The target was a bacteriophage major tail protein of the TP901-1 family. The site was a largely hydrophobic surface formed by its N-terminal segment and neighbouring strands, loops and helical residues.

Target sequence: MSVKLGLDAKLYRNTGNYAAPNWQEMKNVKDLTLAVEAGEADATTRGNAGWKATLATLKDGSIEFEMVWDTADAGFTAIRTAFFGNAPIEFAVLDGDKATTGTQGLRASMAITKFSRNEPLEEAITVSVTAKPTYSDHAPEWMVVP

The starting design was a helical minibinder of 80 residues: SEEEEKEVRKEAKELIKRSEELYKRLKEDGTEEEVEEAKEFIEMAKKEAKTDYKSARFLAHISVFMIKILLKRVEKRKAQ

Structure prediction before any mutation:
Amino acid sequence: MSVKLGLDAKLYRNTGNYAAPNWQEMKNVKDLTLAVEAGEADATTRGNAGWKATLATLKDGSIEFEMVWDTADAGFTAIRTAFFGNAPIEFAVLDGDKATTGTQGLRASMAITKFSRNEPLEEAITVSVTAKPTYSDHAPEWMVVP
Amino acid sequence: SEEEEKEVRKEAKELIKRSEELYKRLKEDGTEEEVEEAKEFIEMAKKEAKTDYKSARFLAHISVFMIKILLKRVEKRKAQ
Repeated sequence: MSVKLGLDAKLYRNTGNYAAPNWQEMKNVKDLTLAVEAGEADATTRGNAGWKATLATLKDGSIEFEMVWDTADAGFTAIRTAFFGNAPIEFAVLDGDKATTGTQGLRASMAITKFSRNEPLEEAITVSVTAKPTYSDHAPEWMVVP
Repeated sequence: SEEEEKEVRKEAKELIKRSEELYKRLKEDGTEEEVEEAKEFIEMAKKEAKTDYKSARFLAHISVFMIKILLKRVEKRKAQ
């Protein structure tokens, strides 16, 4: 079961560490979408002892967005480096400004799993990006600005 | 621990209830598509609450977040 919703939200990347984050807004992005996929039940029966029905794990909120191809943009460079280097980026998807008390949203370490260049005729070059939660010492969490 | 699971279960249930309250407001003025999307998020959280309260708490947070976004769209349309 999966659901997608386009967001009217702000995307930040963390250029600091977990304990002392430094949130930088991804300003050259558009069509930010949150995709949520609930796991599926998977019943596997085998003759071996110890096999049992496997419930699919929850696929937590992945994000999708379009980004301008701009090699001078720090946000673009960070995404490209993370994708080709298989390195995570911590993102915050917030319903407001990072400095406003009460702003809240999803905070998660993510892998860039799609980095697909689009070359439309007579238009600016863009990149379609997908980021999915990945292994981290800190699980995805709900963030509230104090 | 059993104490931690009880607290997570409580949080998930409270957040699901909050999402349902916001959903009622959305039903009054939202489009058919917006209302159905919100319902799907809530149902996802409720389904997970049967087997995994940590996942349910997380989905319930997402549900509340998404419905608030939808309500802001409704308010923006009405102010035009």

All structures and binding effects below are model predictions, and experiments might show otherwise.

## Candidate 1: I62V and F65K

With I62V and F65K, predicted binding was reduced relative to the starting design. Binder Ile62 had rested against target Val36, and binder Phe65 against target Val93, Leu94, Asp95, Gly105 and Trp142. The mutant could not be placed reliably. Burying a lysine in this patch was probably costly, although the shorter valine may have contributed.

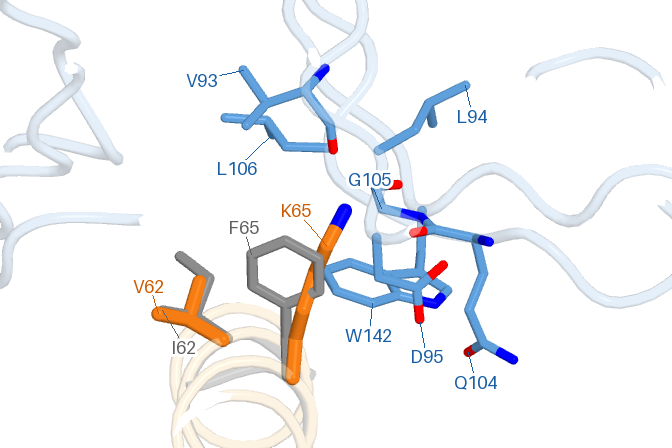
F65K and I62V laid onto the earlier pose near target Val93, Asp95 and Trp142, with old side chains gray, new ones orange and target residues blue. Only one of the repeated predictions is pictured each time, with dashes for its possible hydrogen bonds; the discussion ignores those that don't recur across predictions.

## Candidate 2: F58L

F58L improved predicted binding and became the running best. On the binder's third helix, Phe58 had contacted target Leu106 and Pro140; the leucine met target Leu58, Pro140 and Glu141. Binder His61 gained a hydrogen bond to target Trp142, and binder Ser55 one to the backbone of target Thr54, while some hydrophobic contacts elsewhere were lost. The smaller nonpolar side chain may have let the helix settle more favourably.

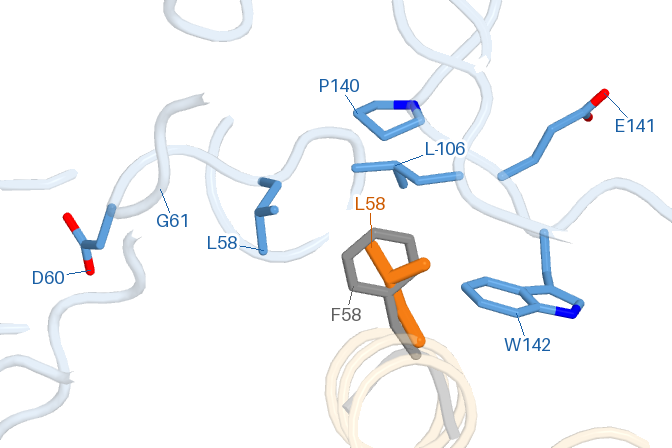
F58L beside target Leu58, Leu106, Pro140 and Glu141.

## Candidate 3: E37K and D52N

Adding E37K and D52N gave higher predicted affinity, and both were carried forward. On the binder's second helix, Glu37 had only grazed target Val3, Lys4 and Leu5, whereas the lysine lay against Val3 and hydrogen-bonded to the Lys4 backbone. Lysine's long, amine-tipped chain suits both roles. Binder residue 52 remained in marginal contact, so the lysine was the likelier cause, but the mutations were not separated.

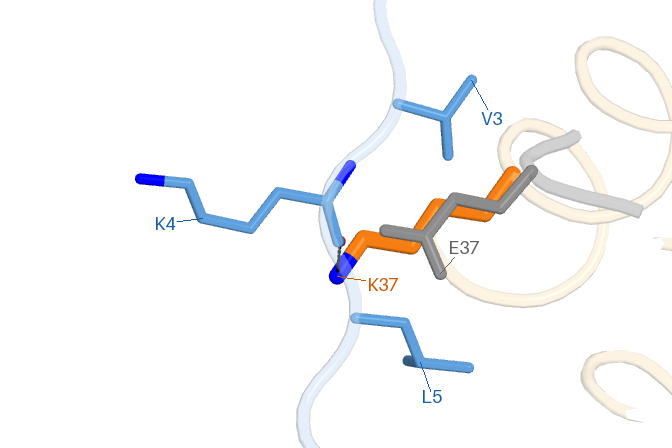
E37K beside target Val3, Lys4 and Leu5.

## Candidate 4: E48D and R73M

The candidate carrying E48D and R73M scored below the running best. Binder Arg73 had hydrogen-bonded to the backbone of target Gly6, and binder Glu48 had brushed target Ala38. Neither replacement held a lasting contact. A new salt bridge from binder Lys76 to target Asp8 apparently did not compensate.

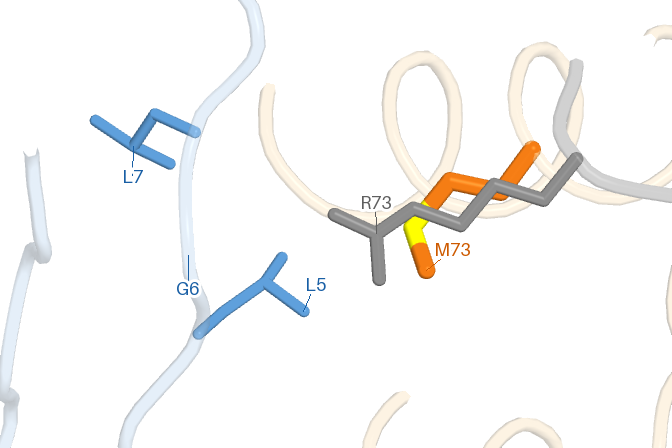
R73M near target Leu5, Gly6 and Leu7.

## Candidate 5: L58R and F65I

Together, L58R and F65I greatly reduced predicted binding. Binder Leu58 had nestled among target residues including Leu58, Leu106, Pro140 and Trp142, while binder Phe65 met target Leu7, Asp95 and Trp142. No dependable complex emerged. The charge in nonpolar surroundings, the missing aromatic ring, or both could have been responsible.

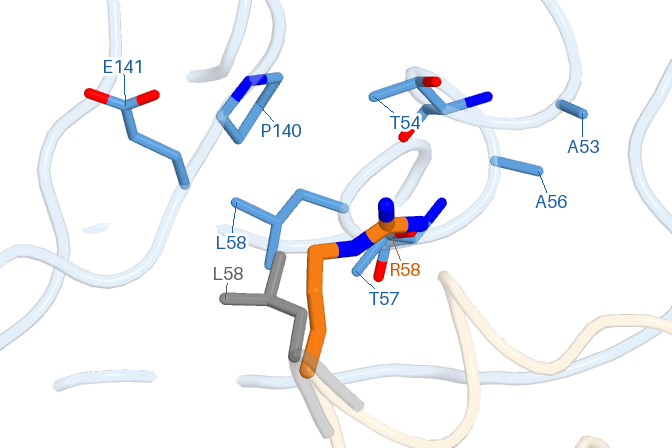
L58R laid onto the earlier pose near target Thr57, Leu58 and Pro140.

## Candidate 6: L59V and F65G

The L59V and F65G mutant was predicted to bind far worse than the running best, and its position on the target was uncertain. Binder Leu59 had only skimmed target Val36 and Thr57, so suspicion fell mainly on F65G. Glycine removes the whole side chain that had covered target Leu7, Asp95 and Trp142, and it also tends to destabilize helices.

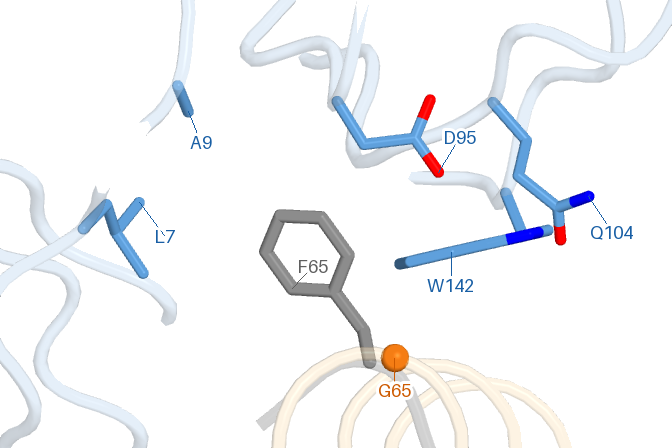
F65G beside target Leu7, Asp95 and Trp142.

## Candidate 7: K37G

K37G lowered predicted affinity. The hydrogen bond to the target Lys4 backbone disappeared, and contact with target Val3 became faint. The binder also shifted, its Met44 leaving target Val36 and its Met66 leaving target Leu7 and Leu34. This suggested that the lysine helped keep both helices in place.

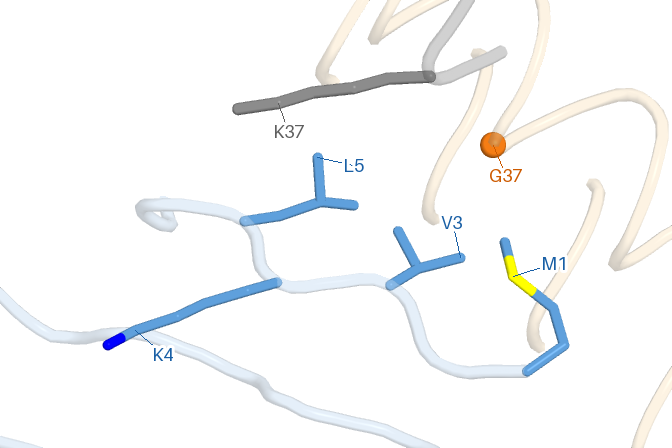
K37G near target Val3, Lys4 and Leu5.

## Candidate 8: F65I

On its own, F65I made the design much less likely to bind, by the model. With the ring against target Leu7, Asp95 and Trp142 gone, no reliable binding mode remained. Hydrophobicity alone therefore seemed insufficient: a shorter, β-branched isoleucine probably could not fill the space occupied by a flat phenyl ring.

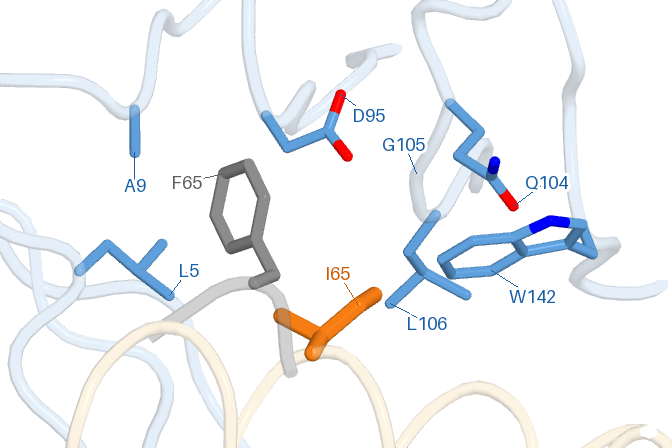
F65I near target Asp95, Leu106 and Trp142.

## Candidate 9: E40D and T51I

The combination of E40D and T51I scored above the running best and replaced it. Binder Asp40 kept the glutamate's contact with target Val3. Binder Thr51 had lacked a consistent partner, but the isoleucine reached target Ala41. This added nonpolar contact may explain the gain, although neither mutation was tested alone.

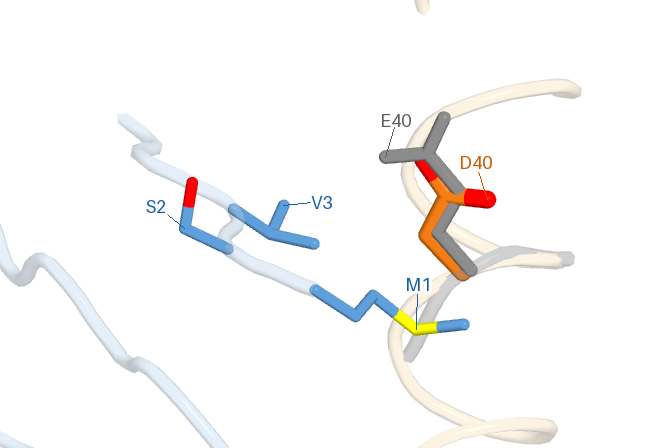
E40D beside target Met1, Ser2 and Val3.

## Candidate 10: H61Y and R73I

After H61Y and R73I, predicted affinity was much lower. Binder His61 had both rested against and hydrogen-bonded to target Trp142. Binder Arg73 had bonded to the target Gly6 backbone and formed a salt bridge with target Asp8. The mutant found no convincing placement. Isoleucine cannot make those polar interactions, and tyrosine may have been too large to stand in for histidine.

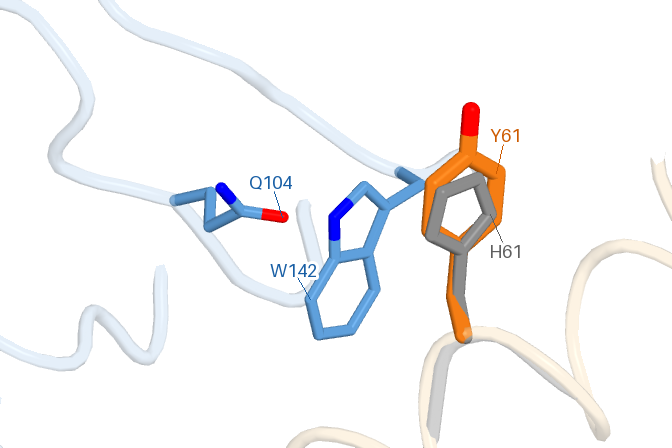
H61Y laid onto the earlier pose beside target Gln104 and Trp142.

## Candidate 11: F41Q and N52L

F41Q with N52L reduced predicted binding. Binder Phe41 had pressed against target Val3 and Val36, which the glutamine scarcely reached, and binder Leu52 only brushed target Asn48, Gly50 and Ala53. New interactions, including a salt bridge from binder Glu48 to target Arg46, did not rescue the candidate. A polar side chain facing the valines was a plausible cause.

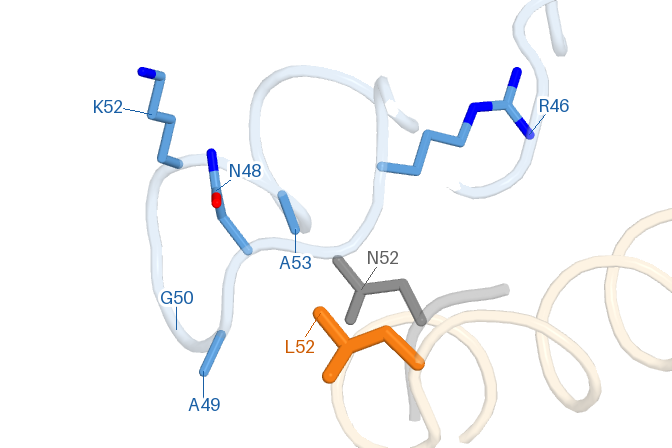
N52L near target Asn48, Gly50 and Ala53.

## Candidate 12: M66R

M66R scored far below the running best. Binder Met66 had occupied a hydrophobic patch formed by target Leu5, Leu7 and Leu34, and the mutant gave no well-defined complex. Flexible, nonpolar methionine can mould itself to leucines, whereas arginine would probably have buried an unpaired charge.

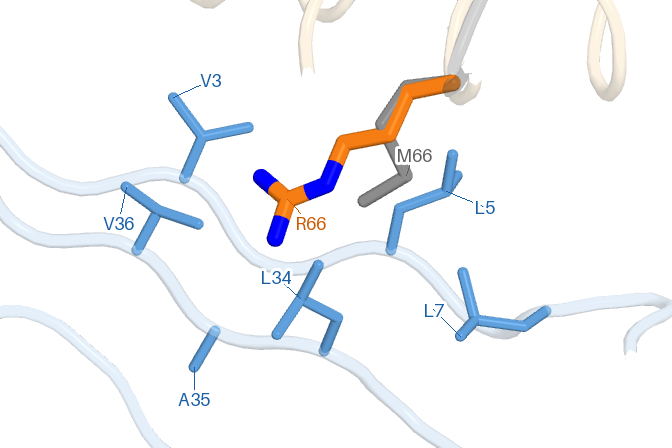
M66R laid onto the earlier pose among target Leu5, Leu7 and Leu34.

## Candidate 13: K37F

With K37F, the design was predicted to bind much worse. The ring contacted target Val3 and Leu5 but could not hydrogen-bond to the target Lys4 backbone. Binder Asp40 also lost target Val3, and binder Glu43 and Met44 lost target Met1. The bulky ring may have disturbed the fit of the target's N-terminus against the second helix.

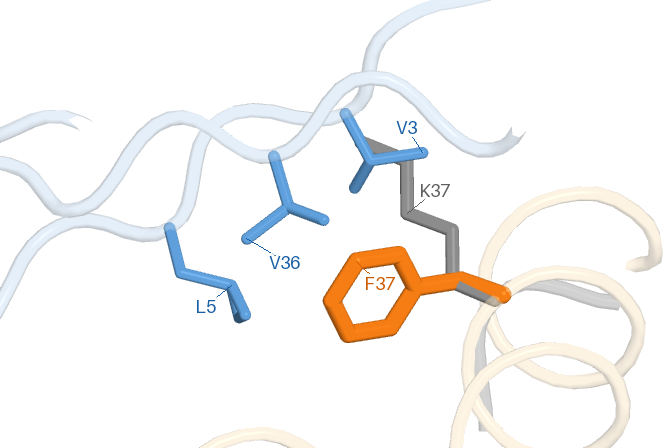
K37F near target Val3, Leu5 and Val36, with the old binder laid onto the new pose.

## Candidate 14: K37A and N52S

Pairing K37A with N52S gave lower predicted affinity. Binder Ala37 hardly reached target Val3 and lacked the bond to target Lys4. Binder Ser52, like the asparagine, stayed at the fringe of target Ala53. Loss of the lysine was the more probable cause, in line with K37G.

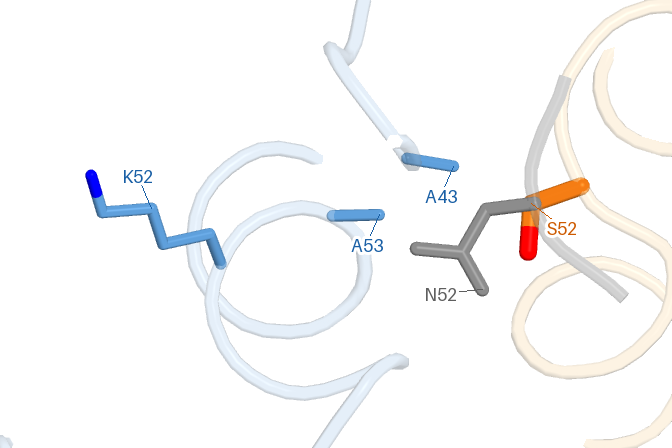
N52S near target Ala43, Lys52 and Ala53.

## Candidate 15: H61V

H61V sharply reduced predicted binding. The mutation removed the ring that had lain against and hydrogen-bonded to target Trp142, and the binder could no longer be positioned with confidence. Together with the earlier tyrosine candidate, this suggested that both the shape and the polarity of histidine mattered.

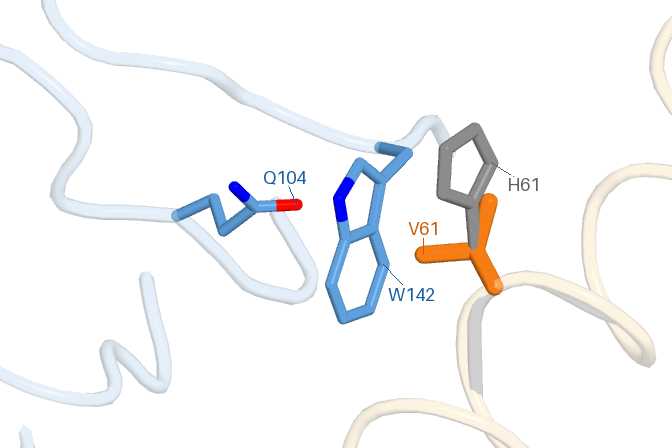
H61V laid onto the earlier pose beside target Gln104 and Trp142.

## Candidate 16: M44A

The M44A mutant was less likely to bind, by the model. Binder Met44 had spanned target Met1, Ser2, Val3, Val36 and Ala38, while alanine retained only a glancing contact with Ala38. A methyl group was apparently too short to bridge the target's N-terminus and the neighbouring strand.

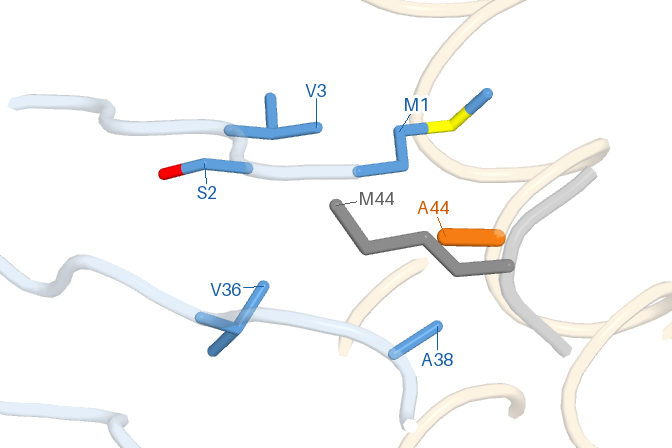
M44A near target Met1, Val3, Val36 and Ala38.

## Candidate 17: F41L

F41L was predicted to bind better and was carried forward. The leucine kept contact with target Val3 but gave up target Val36. Binder Ile69 gained target Leu5, and binder Asp40 moved from target Val3 to Met1, while binder Met44 and Met66 lost target Val36 and Leu7, respectively. These mixed changes did not clearly explain the gain; a smaller side chain that was still nonpolar may have eased the fit.

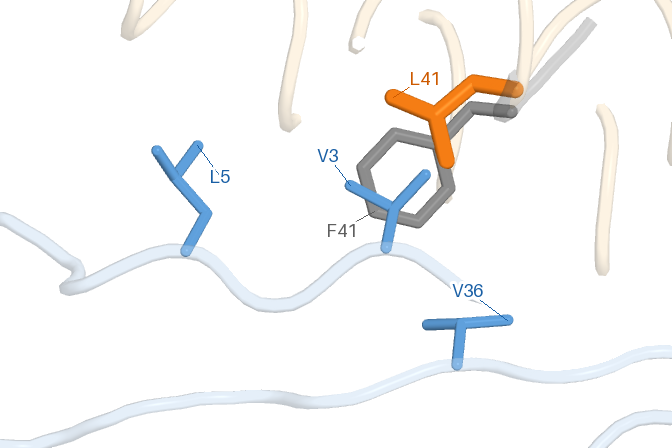
F41L beside target Val3, Leu5 and Val36.

## Candidate 18: L58R

Tested alone, L58R gave far lower predicted affinity. Binder Leu58 had sat against target Pro140, Glu141 and Trp142, and the arginine mutant had no trustworthy placement. Despite the nearby glutamate, this region seemed to prefer a compact nonpolar residue to a long charged one.

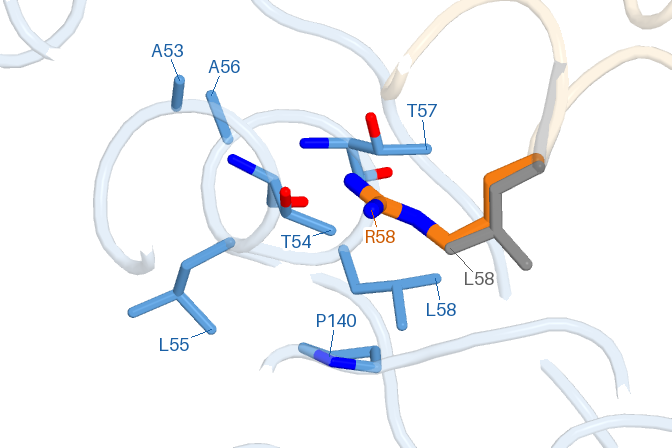
L58R laid onto the earlier pose near target Thr54, Thr57, Leu58 and Pro140.

## Candidate 19: E43K

E43K left predicted binding essentially unchanged and was not adopted. Glutamate and lysine both contacted target Met1, suggesting that the sign of the charge mattered little at this binder position.

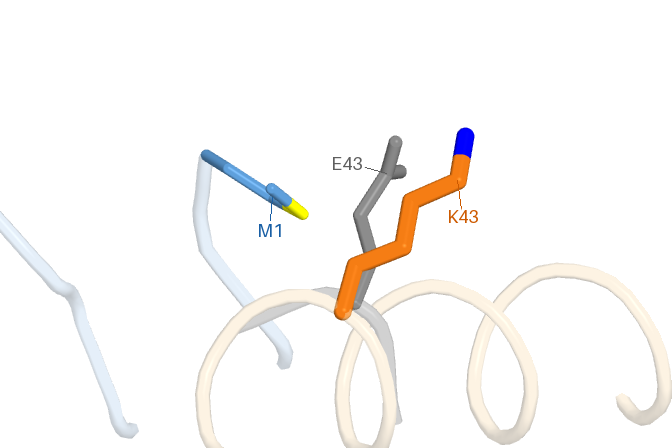
E43K beside target Met1.

## The final design

Candidate 17 was the best overall, combining E37K, E40D, F41L, T51I, D52N and F58L. It was predicted to bind far better than the starting design, and its interface was modelled with confidence.

Final sequence: SEEEEKEVRKEAKELIKRSEELYKRLKEDGTEEEVEKAKDLIEMAKKEAKINYKSARLLAHISVFMIKILLKRVEKRKAQ

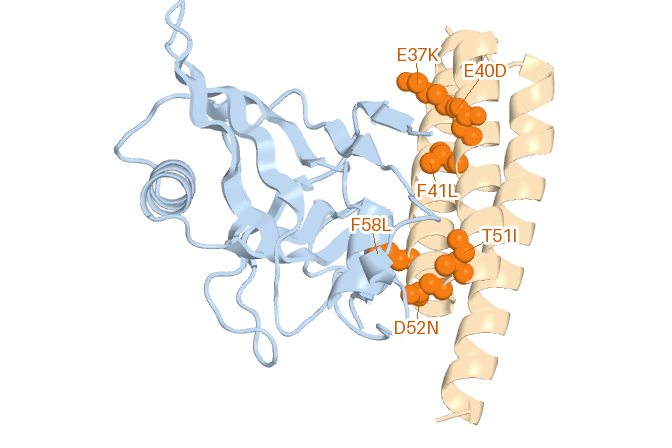
The final complex, with the target pale blue, the binder pale orange and side chains that differ from the start shown as orange spheres.

## What this target wants from a binder

The predictions favoured a mostly hydrophobic face on the binder's third helix. It carried a compact leucine at position 58 against target Pro140, a hydrogen-bonding histidine at 61 and an aromatic ring at 65 against target Trp142, and a flexible nonpolar residue at 66 against target Leu5 and Leu34. Binder Ile62, Ile69 and Leu70 extended this face, and binder Arg73 bonded to the target Gly6 backbone, although their individual contributions were not isolated.

On the second helix, the model preferred lysine at 37 to reach the target Lys4 backbone, leucine at 41 against target Val3, and a long nonpolar side chain at 44 to cover the target's N-terminus. Binder position 43 accepted either charge.

The changes to avoid, according to these predictions, were arginine at binder position 58 or 66, loss of the ring at 61 or 65, shortening of 37 or 44, and phenylalanine in place of the hydrogen-bonding lysine at 37.